# Reading a minibinder interface on an ASCH domain protein

The surface this binder covers is formed mainly by two helical stretches of the target, with a little strand and loop at one edge. It mixes aromatic and aliphatic side chains with polar ones. The target is an ASCH domain-containing protein from the Parcubacteria group, and the sequence shown may be one domain of it.

Target sequence: MNTHTLHLNSSPFNKILDGLKTIESRLNDEKRRGFSVGDQLIFINRENGAEIQSTIIALHHFPSFTNLFFNLPNEKFGGESFEVLLQEINQFYSSEDEKCWGVVGIEFKINSHSI

Starting minibinder, 76 residues: MTEEELEREAARLERRMAELEVQIKGRLARAPYEAFSPAQAREFDRLVEMFTEAFSRYISVLQRLAEIASGLGPSQ

A model of the two together, with the target as the first chain:
């Protein structure tokens, strides 16, 4: 079991906290290729440092983000429409990067607190 | 490009994306992507590429229309 960290802006971070977002999409770069089902995944709010501890429960691989969003339930990404999801991704990633690495949908479950 | 030309292009791209979406979703209704043969995956990926191209153009057109509406567009 390994532990990984991912930084998020407040909006997607809060959607995880609220239970609206249970899949995070990323390039399947060297860091993400080290992820395994069962690993711990800590989300860090880039703006205030708050943390959410989660467990990776599935990894979904596709050749592009558009392919990923056609194949996975869009509501699990925080409730935005398909068109908004694509527009946001296009601002951060190029088609060359997608072709080089592919993409991964990282499905997770927030860890239950114990007493 | 005029506002009218941009509006017509946006409508054309909407129809193109809708046509491609029908084809893409039709293939996914028959089998999950992971079950596609190599030939089926290539065909599916090509459809998704065509959709992506149309979508990128569409967003560019919408951005131009928004610039015209707000007065932030390029010099006339």
């Amino acid at each position: 079991m390994n532990t990984h960290t991912l930084h998020l802006n407040s909006s997607p971070f809060n959607k995880i906290l609220d239970g609206l977002k249970t899949i995070e999409s990323r390039l399947n770069d060297e860091k993400r290729r080290g992820f395994s089902v069962g690993d711990q995944l800590i989300f860090i709010n880039r703006e205030n440092g708050a943390e959410i501890q989660s467990t990776i429960i599935a990894l979904h691989h596709f050749p592009s983000f558009t392919n990923l969003f056609f194949n996975l339930p869009n509501e699990k990404f925080g409730g935005e429409s398909f068109e908004v999801l694509l527009q946001e991704i296009n601002q951060f990633y190029s088609s060359e990067d997608e072709k080089c690495w592919g993409v991964v949908g990282i499905e997770f479950k927030i860890n239950s607190h114990s007493i | 490009m005029t506002e009218e030309e941009l509006e017509r292009e946006a409508a054309r791209l909407e129809r193109r994306m809708a046509e491609l979406e029908v084809q893409i979703k039709g293939r996914l209704a028959r089998a999950p992507y992971e079950a596609f043969s190599p030939a089926q995956a290539r065909e599916f990926d090509r459809l998704v590429e065509m959709f992506t191209e149309a979508f990128s153009r569409y967003i560019s057109v919408l951005q131009r229309l928004a610039e015209i509406a707000s007065g932030l567009g390029p010099s006339q």

From the binder's first helix, Ile24 and Leu28 rest against target Phe70, and Leu28 also meets Asn71. Binder Tyr33, in the connecting loop, lies against target Phe62, Pro63, Asn67 and Asn71. The binder's second helix runs from target Thr66 and Asn67 across to Phe82, Glu83, Leu86 and Gln87.

All structures and outcomes here come from computation, not from measurement. Each mutant is compared with the parent sequence, meaning the best design so far, and its replacements are kept only if it improves on that parent.

## Leu28Gln, Phe44Val, Asp45Glu and Gln63Ile

As a result of these four replacements, predicted affinity falls sharply. In the parent sequence, Leu28 contacts target Phe70 and Asn71, Phe44 grazes target Asn67 and Asn71, Asp45 hydrogen-bonds to target Asn67, and Gln63 has no stable partner. The mutant cannot be placed reliably on the target. Losing hydrophobic surface and lengthening a hydrogen-bonding side chain could each hurt, but their effects cannot be separated.

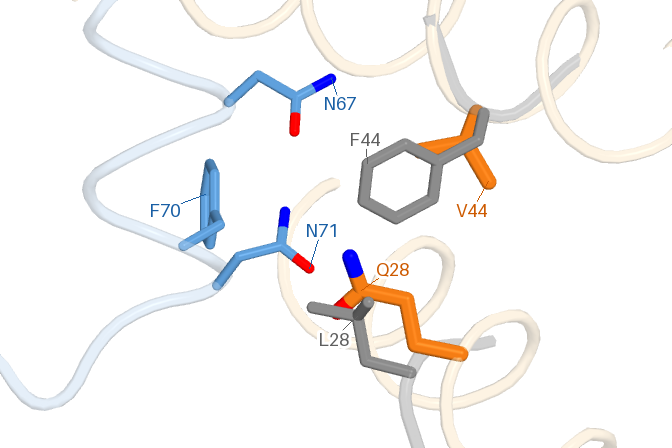
Leu28Gln and Phe44Val overlaid on the parent pose near target Asn67, Phe70 and Asn71, with old side chains gray, new ones orange and target residues blue. Dashes in these pictures mark polar contacts in a single prediction; only those that persist from model to model count as bonds in the text.

## Tyr33Glu

With Tyr33Glu, modelled binding deteriorates greatly versus the parent sequence. The binder's tyrosine spreads over target Phe62, Pro63, Asn67 and Asn71, whereas the glutamate mutant has no dependable bound arrangement. Aromatic rings pair well with proline and phenylalanine, so a smaller, charged side chain is probably a poor match for this patch.

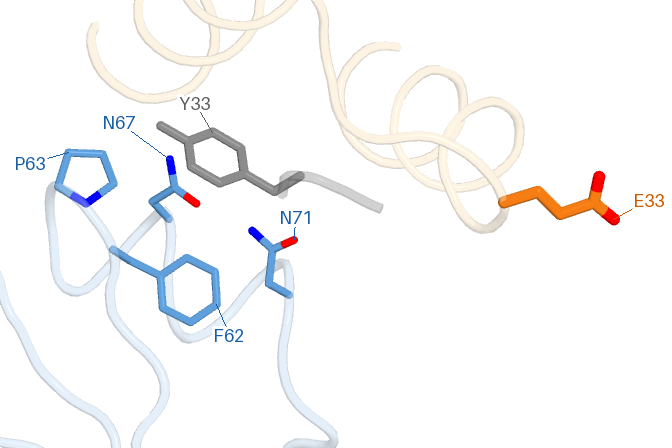
Tyr33Glu overlaid on the parent pose beside target Phe62, Pro63, Asn67 and Asn71.

## Ile59Met

The predicted effect of Ile59Met is favorable for binding. This second-helix residue lies against target Gln87 both before and after. Methionine is unbranched and flexible and suits helices well, so it may settle more comfortably against the same partner. The replacement joins the parent sequence.

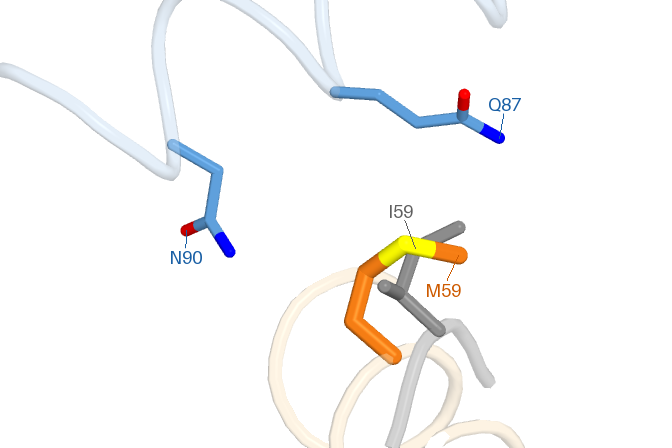
Ile59Met with target Gln87 and Asn90.

## Ala39Arg

The computed verdict on Ala39Arg is that binding worsens. Position 39 sits early in the binder's second helix, and neither alanine nor arginine keeps hold of the target there. The contacts do not explain the loss.

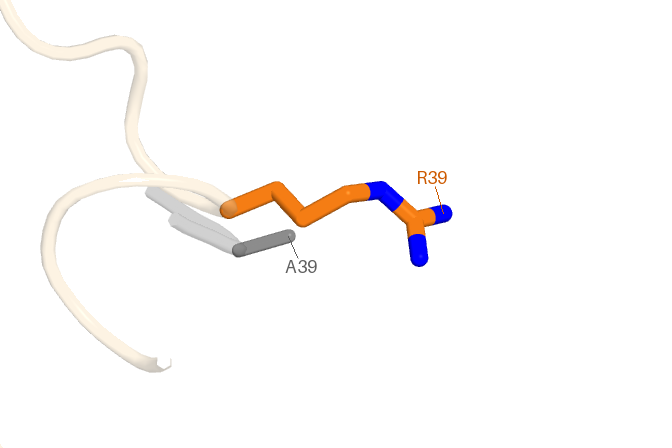
Ala39Arg, with no target residue near enough to draw.

## Tyr33Phe and Thr52Leu

With Tyr33Phe and Thr52Leu applied, binding is expected to be much reduced. Both remove a hydroxyl, one from the binder's loop ring beside target Phe62 and Pro63, the other from the threonine that hydrogen-bonds to target Thr66. No trustworthy complex emerges. Either missing hydroxyl, or the extra bulk of leucine, could be responsible.

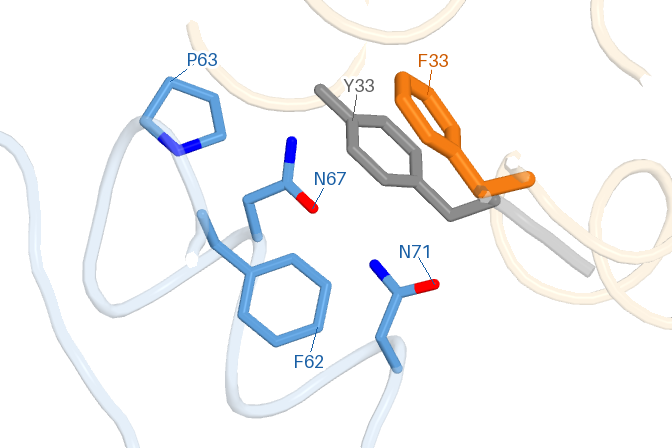
Tyr33Phe superimposed on the parent pose with target Phe62, Pro63, Asn67 and Asn71.

## Phe51Leu and Phe55Tyr

Phe51Leu and Phe55Tyr together cause a large decrease in predicted affinity. In the parent's second helix, Phe51 nestles against target Phe70, Phe82 and Leu86, while Phe55, a turn further on, meets target Leu86 and Gln87. The mutant's placement is uncertain. Leucine may fill the hydrophobic patch less fully, or the added hydroxyl may be hard to accommodate.

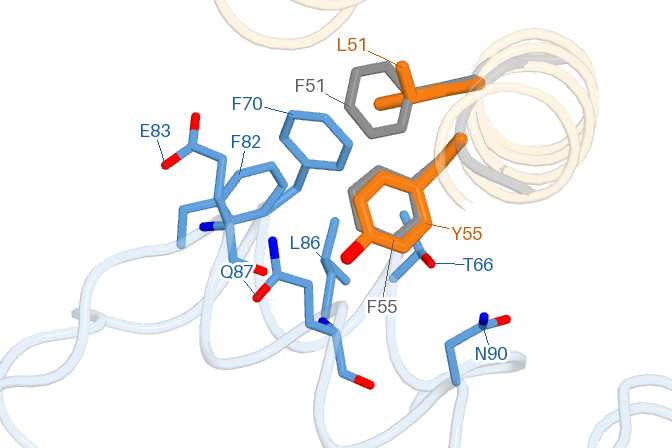
Phe51Leu and Phe55Tyr on the parent pose, with target residues including Phe70, Phe82, Leu86 and Gln87.

## Leu62Lys

With Leu62Lys, computed binding deteriorates relative to the parent sequence. Neither side chain at this second-helix position engages the target consistently, so the contacts offer no explanation. An effect on the binder's own fold is possible but speculative.

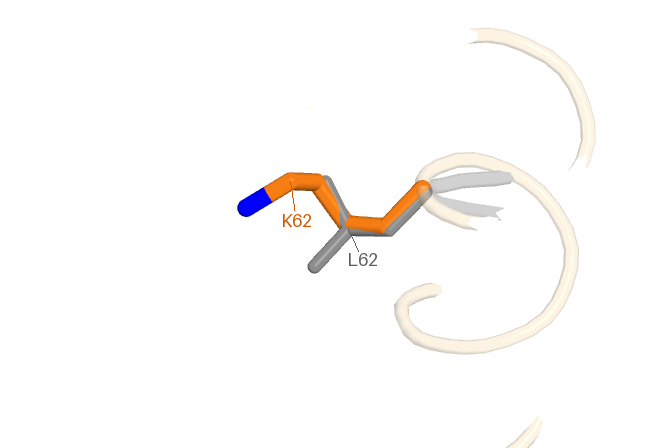
Leu62Lys, with no target residue within drawing range.

## Tyr33Asn and Phe51Trp

The modelled effect of Tyr33Asn with Phe51Trp is strongly unfavorable for binding. The first removes the ring that covers target Phe62 and Pro63, and the second enlarges the ring facing target Phe70, Phe82 and Leu86. The binder no longer docks convincingly. Given Tyr33Glu, the loop change might suffice, so this says little about tryptophan itself.

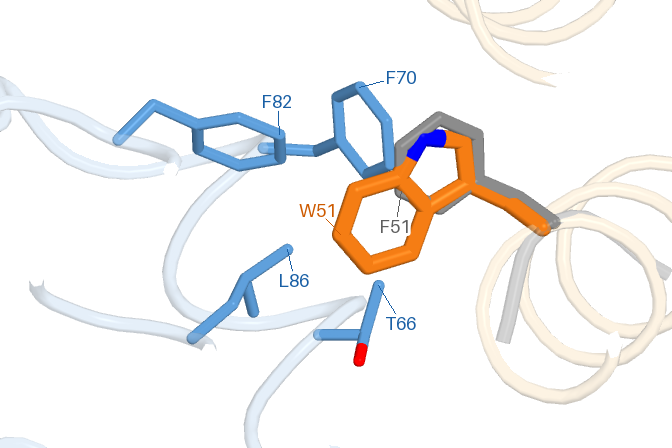
Phe51Trp overlaid on the parent pose near target Thr66, Phe70, Phe82 and Leu86.

## Ile24Val and Phe55Ala

For Ile24Val with Phe55Ala, the verdict is far worse predicted binding. Binder Val24 still reaches target Phe70, but Ala55 gives up the phenylalanine's contacts with target Leu86 and Gln87. Elsewhere, binder Val48 gains target Phe70, and binder Tyr33 loses target Pro63. The missing ring is the likelier cause, although this pair does not isolate it.

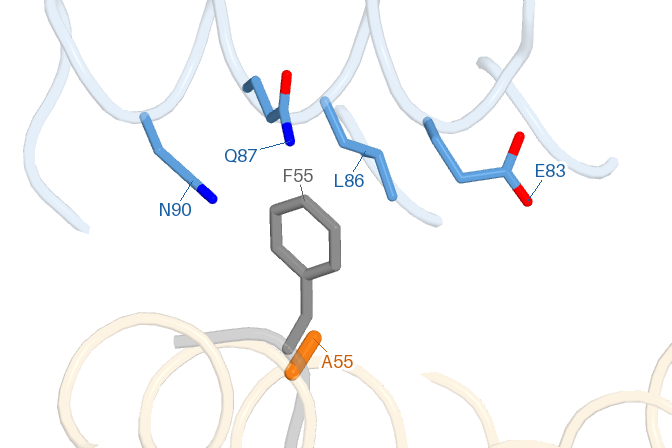
Phe55Ala with target Glu83, Leu86, Gln87 and Asn90.

## Ile24Met, Tyr33Leu, Val48Ile and Phe55Asp

Once these four replacements are applied, binding is predicted to weaken severely. In the parent sequence, Ile24 meets target Phe70 and Val48 meets target Thr66 and Asn67, and both positions stay hydrophobic. The other changes are harsher, stripping the rings that face target Phe62 and Leu86. Those losses plausibly dominate, but there is no reliable complex to inspect.

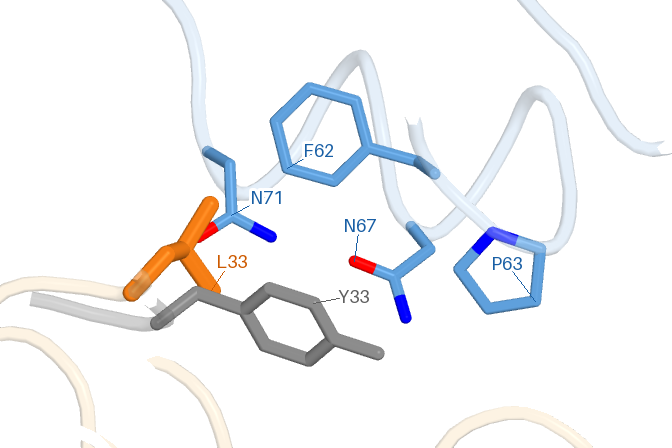
Tyr33Leu placed on the parent pose with target Phe62, Pro63, Asn67 and Asn71.

## Phe51Leu and Met59Phe

As a result of Phe51Leu and Met59Phe, computed affinity drops steeply. The binder loses its ring against target Phe70, Phe82 and Leu86, and gains a rigid one where methionine meets target Gln87. The new contacts cannot be assigned. Both mutants containing Phe51Leu fare badly, which casts suspicion on it, though each carries a second change.

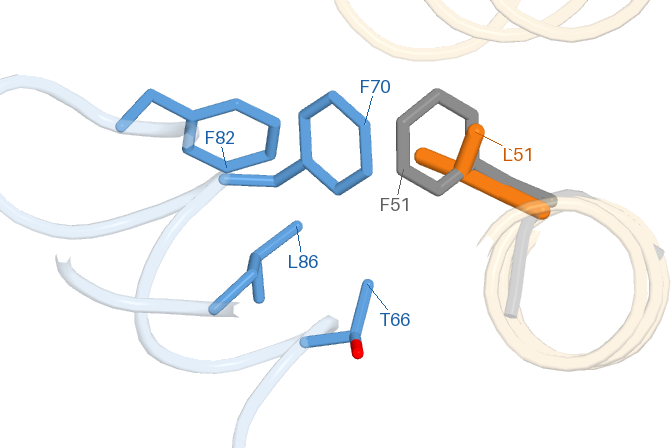
Phe51Leu superimposed on the parent pose beside target Thr66, Phe70, Phe82 and Leu86.

## Phe44Val, Phe51Met, Thr52Tyr and Met59Asn

With this set, modelled binding falls far below that of the parent sequence. It alters the second helix's light touch on target Asn67 and Asn71, its ring against Phe70 and Phe82, its hydrogen bond to Thr66 and its contact with Gln87. No clear binding mode remains, and no single replacement can be blamed.

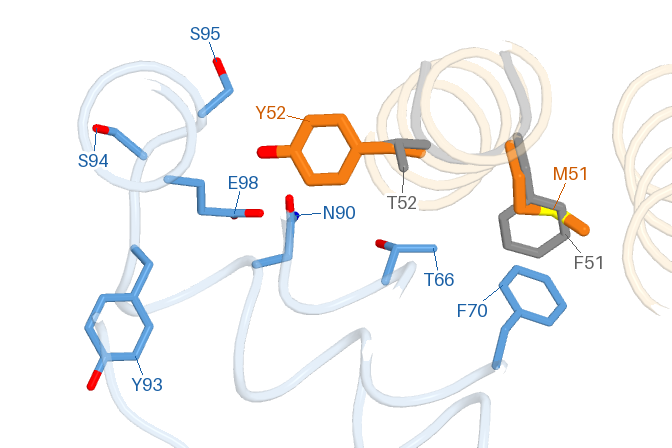
Phe51Met and Thr52Tyr on the parent pose, with target residues including Thr66, Phe70, Asn90 and Tyr93.

## Asp45Asn, Glu49Asp, Thr52Ala and Ser70Ala

The combined effect of these replacements is predicted to favor binding. Binder Asn45 preserves the hydrogen bond to target Asn67 without aspartate's charge. Binder Ala52 trades the hydrogen bond to target Thr66 for simple packing, and binder Val48 now reaches target Phe70. Binder positions 49 and 70 have no lasting target contact before or after.

A smaller residue at 52 may let the helix sit closer, and a neutral one at 45 may be easier to bury, but neither is tested alone. The hydrogen bond to target Thr66 is evidently dispensable in this setting. All four replacements are carried forward.

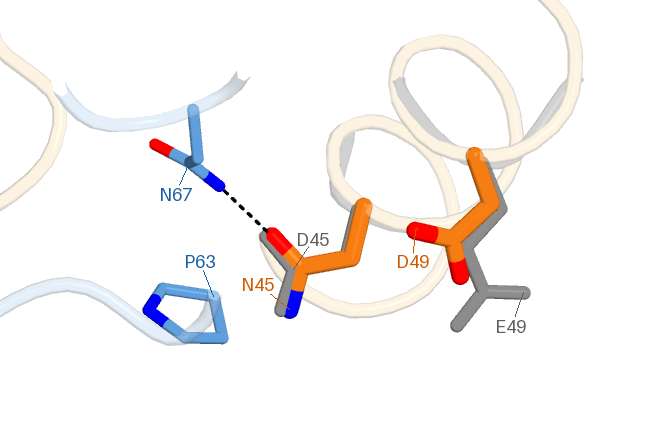
Asp45Asn and Glu49Asp with target Pro63 and Asn67.

## Phe55Asn

The computed verdict on Phe55Asn is that binding worsens greatly. In the current parent sequence, the ring lies along target Glu83, Leu86 and Gln87, and with asparagine the binder finds no convincing position. A short amide probably cannot cover the leucine and the carbon stems of its polar neighbors. This single change supports the earlier reading of Phe55Ala.

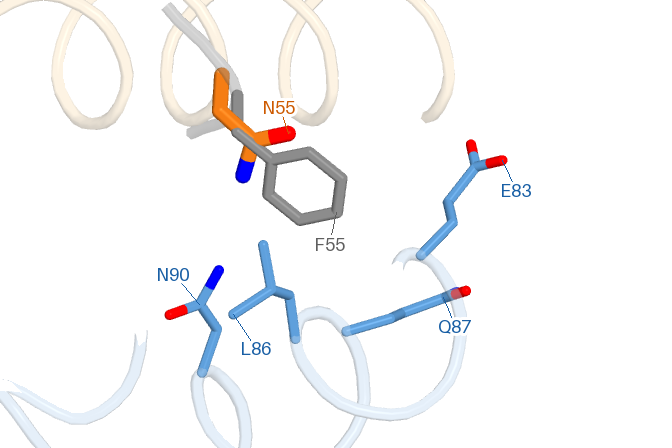
Phe55Asn overlaid on the parent pose near target Glu83, Leu86, Gln87 and Asn90.

## Leu28Tyr and Phe55Tyr

With Leu28Tyr and Phe55Tyr applied, expected binding is greatly reduced. Tyrosines replace the leucine beside target Phe70 and Asn71 and the phenylalanine beside target Glu83, Leu86 and Gln87, leaving the bound geometry unresolved. Either site may be too snug for the extra atoms. Phe55Tyr again accompanies a large loss, but again not alone.

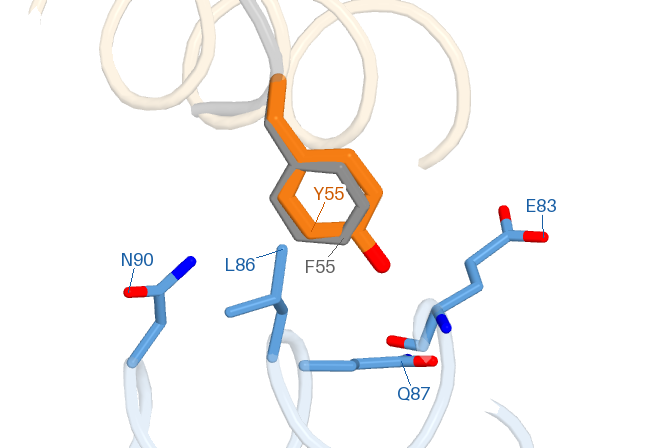
Phe55Tyr placed on the parent pose with target Glu83, Leu86, Gln87 and Asn90.

## Glu3Arg and Ser56Arg

As a result of Glu3Arg and Ser56Arg, predicted affinity increases. Binder Ser56 has no regular partner, whereas the longer arginine brushes target Asn90 and Ser95. Position 3, in the binder's first helix, makes no consistent contact in either form. The added reach may help, as may the more positive overall charge, but such faint contacts do not settle the matter. Both replacements enter the parent sequence.

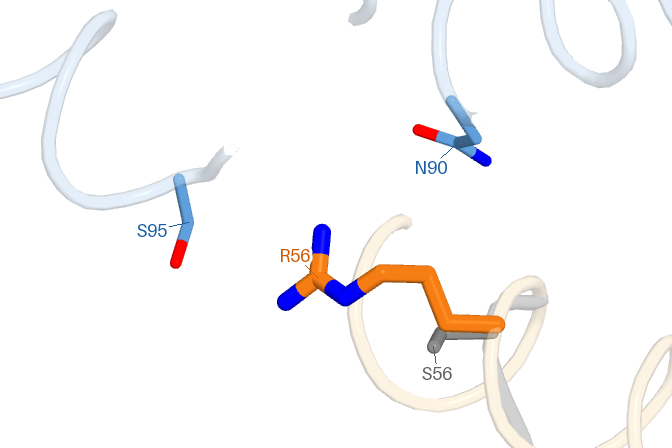
Ser56Arg with target Asn90 and Ser95.

## Leu28Glu and Asn45Asp

With Leu28Glu and Asn45Asp, modelled binding deteriorates versus the parent sequence. Binder Glu28 retains leucine's contact with target Phe70 but loses Asn71, which binder Phe44 now leans on. Binder Asp45 still hydrogen-bonds to target Asn67. Both changes put negative charge into the interface, where shedding water may be costly, and neither is kept.

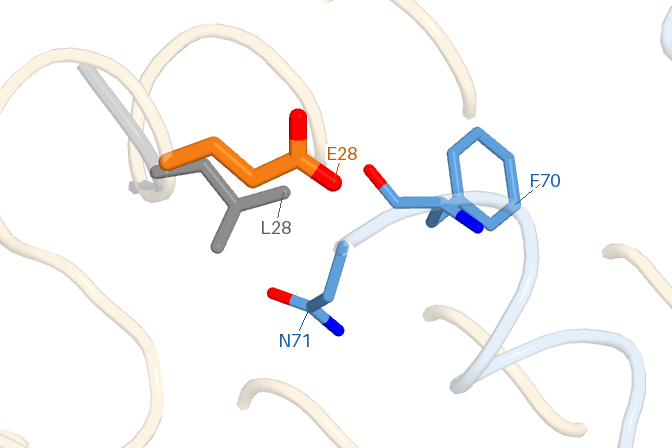
Leu28Glu with target Phe70 and Asn71.

## The resulting design

The best design carries Glu3Arg, Asp45Asn, Glu49Asp, Thr52Ala, Ser56Arg, Ile59Met and Ser70Ala. It is predicted to bind far better than the start, and its interface is modelled with confidence.

Final sequence: MTREELEREAARLERRMAELEVQIKGRLARAPYEAFSPAQAREFNRLVDMFAEAFRRYMSVLQRLAEIAAGLGPSQ

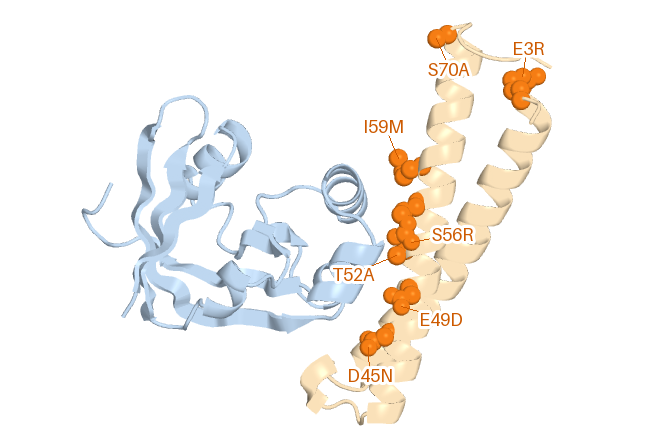
The whole final complex, with the target pale blue, the binder pale orange and side chains that differ from the start as orange spheres.

## What this target wants from a binder

The predictions favor an interface built on aromatic rings: binder Tyr33 over target Phe62 and Pro63, binder Phe51 against target Phe70 and Phe82, and binder Phe55 along target Glu83, Leu86 and Gln87. Single replacements support the importance of positions 33 and 55, while the case for 51 rests on combinations. Binder Ile24, Leu28 and Val48 add aliphatic cover around target Phe70, and binder Phe44 rests on target Asn67.

Around this core, the predictions prefer methionine to isoleucine at binder position 59, beside target Gln87. As parts of combined changes, they also favor a neutral hydrogen-bonding asparagine at 45 for target Asn67, a small alanine at 52 against target Thr66, and arginine at 56 near the rim.

They argue most clearly against exchanging the rings at 33 and 55 for small polar or charged side chains. More tentatively, they discourage replacing Leu28 or Phe51, adding bulk at 52 and adding a hydroxyl at 55. Positions outside the interface also need care, since Ala39Arg and Leu62Lys each lower predicted binding.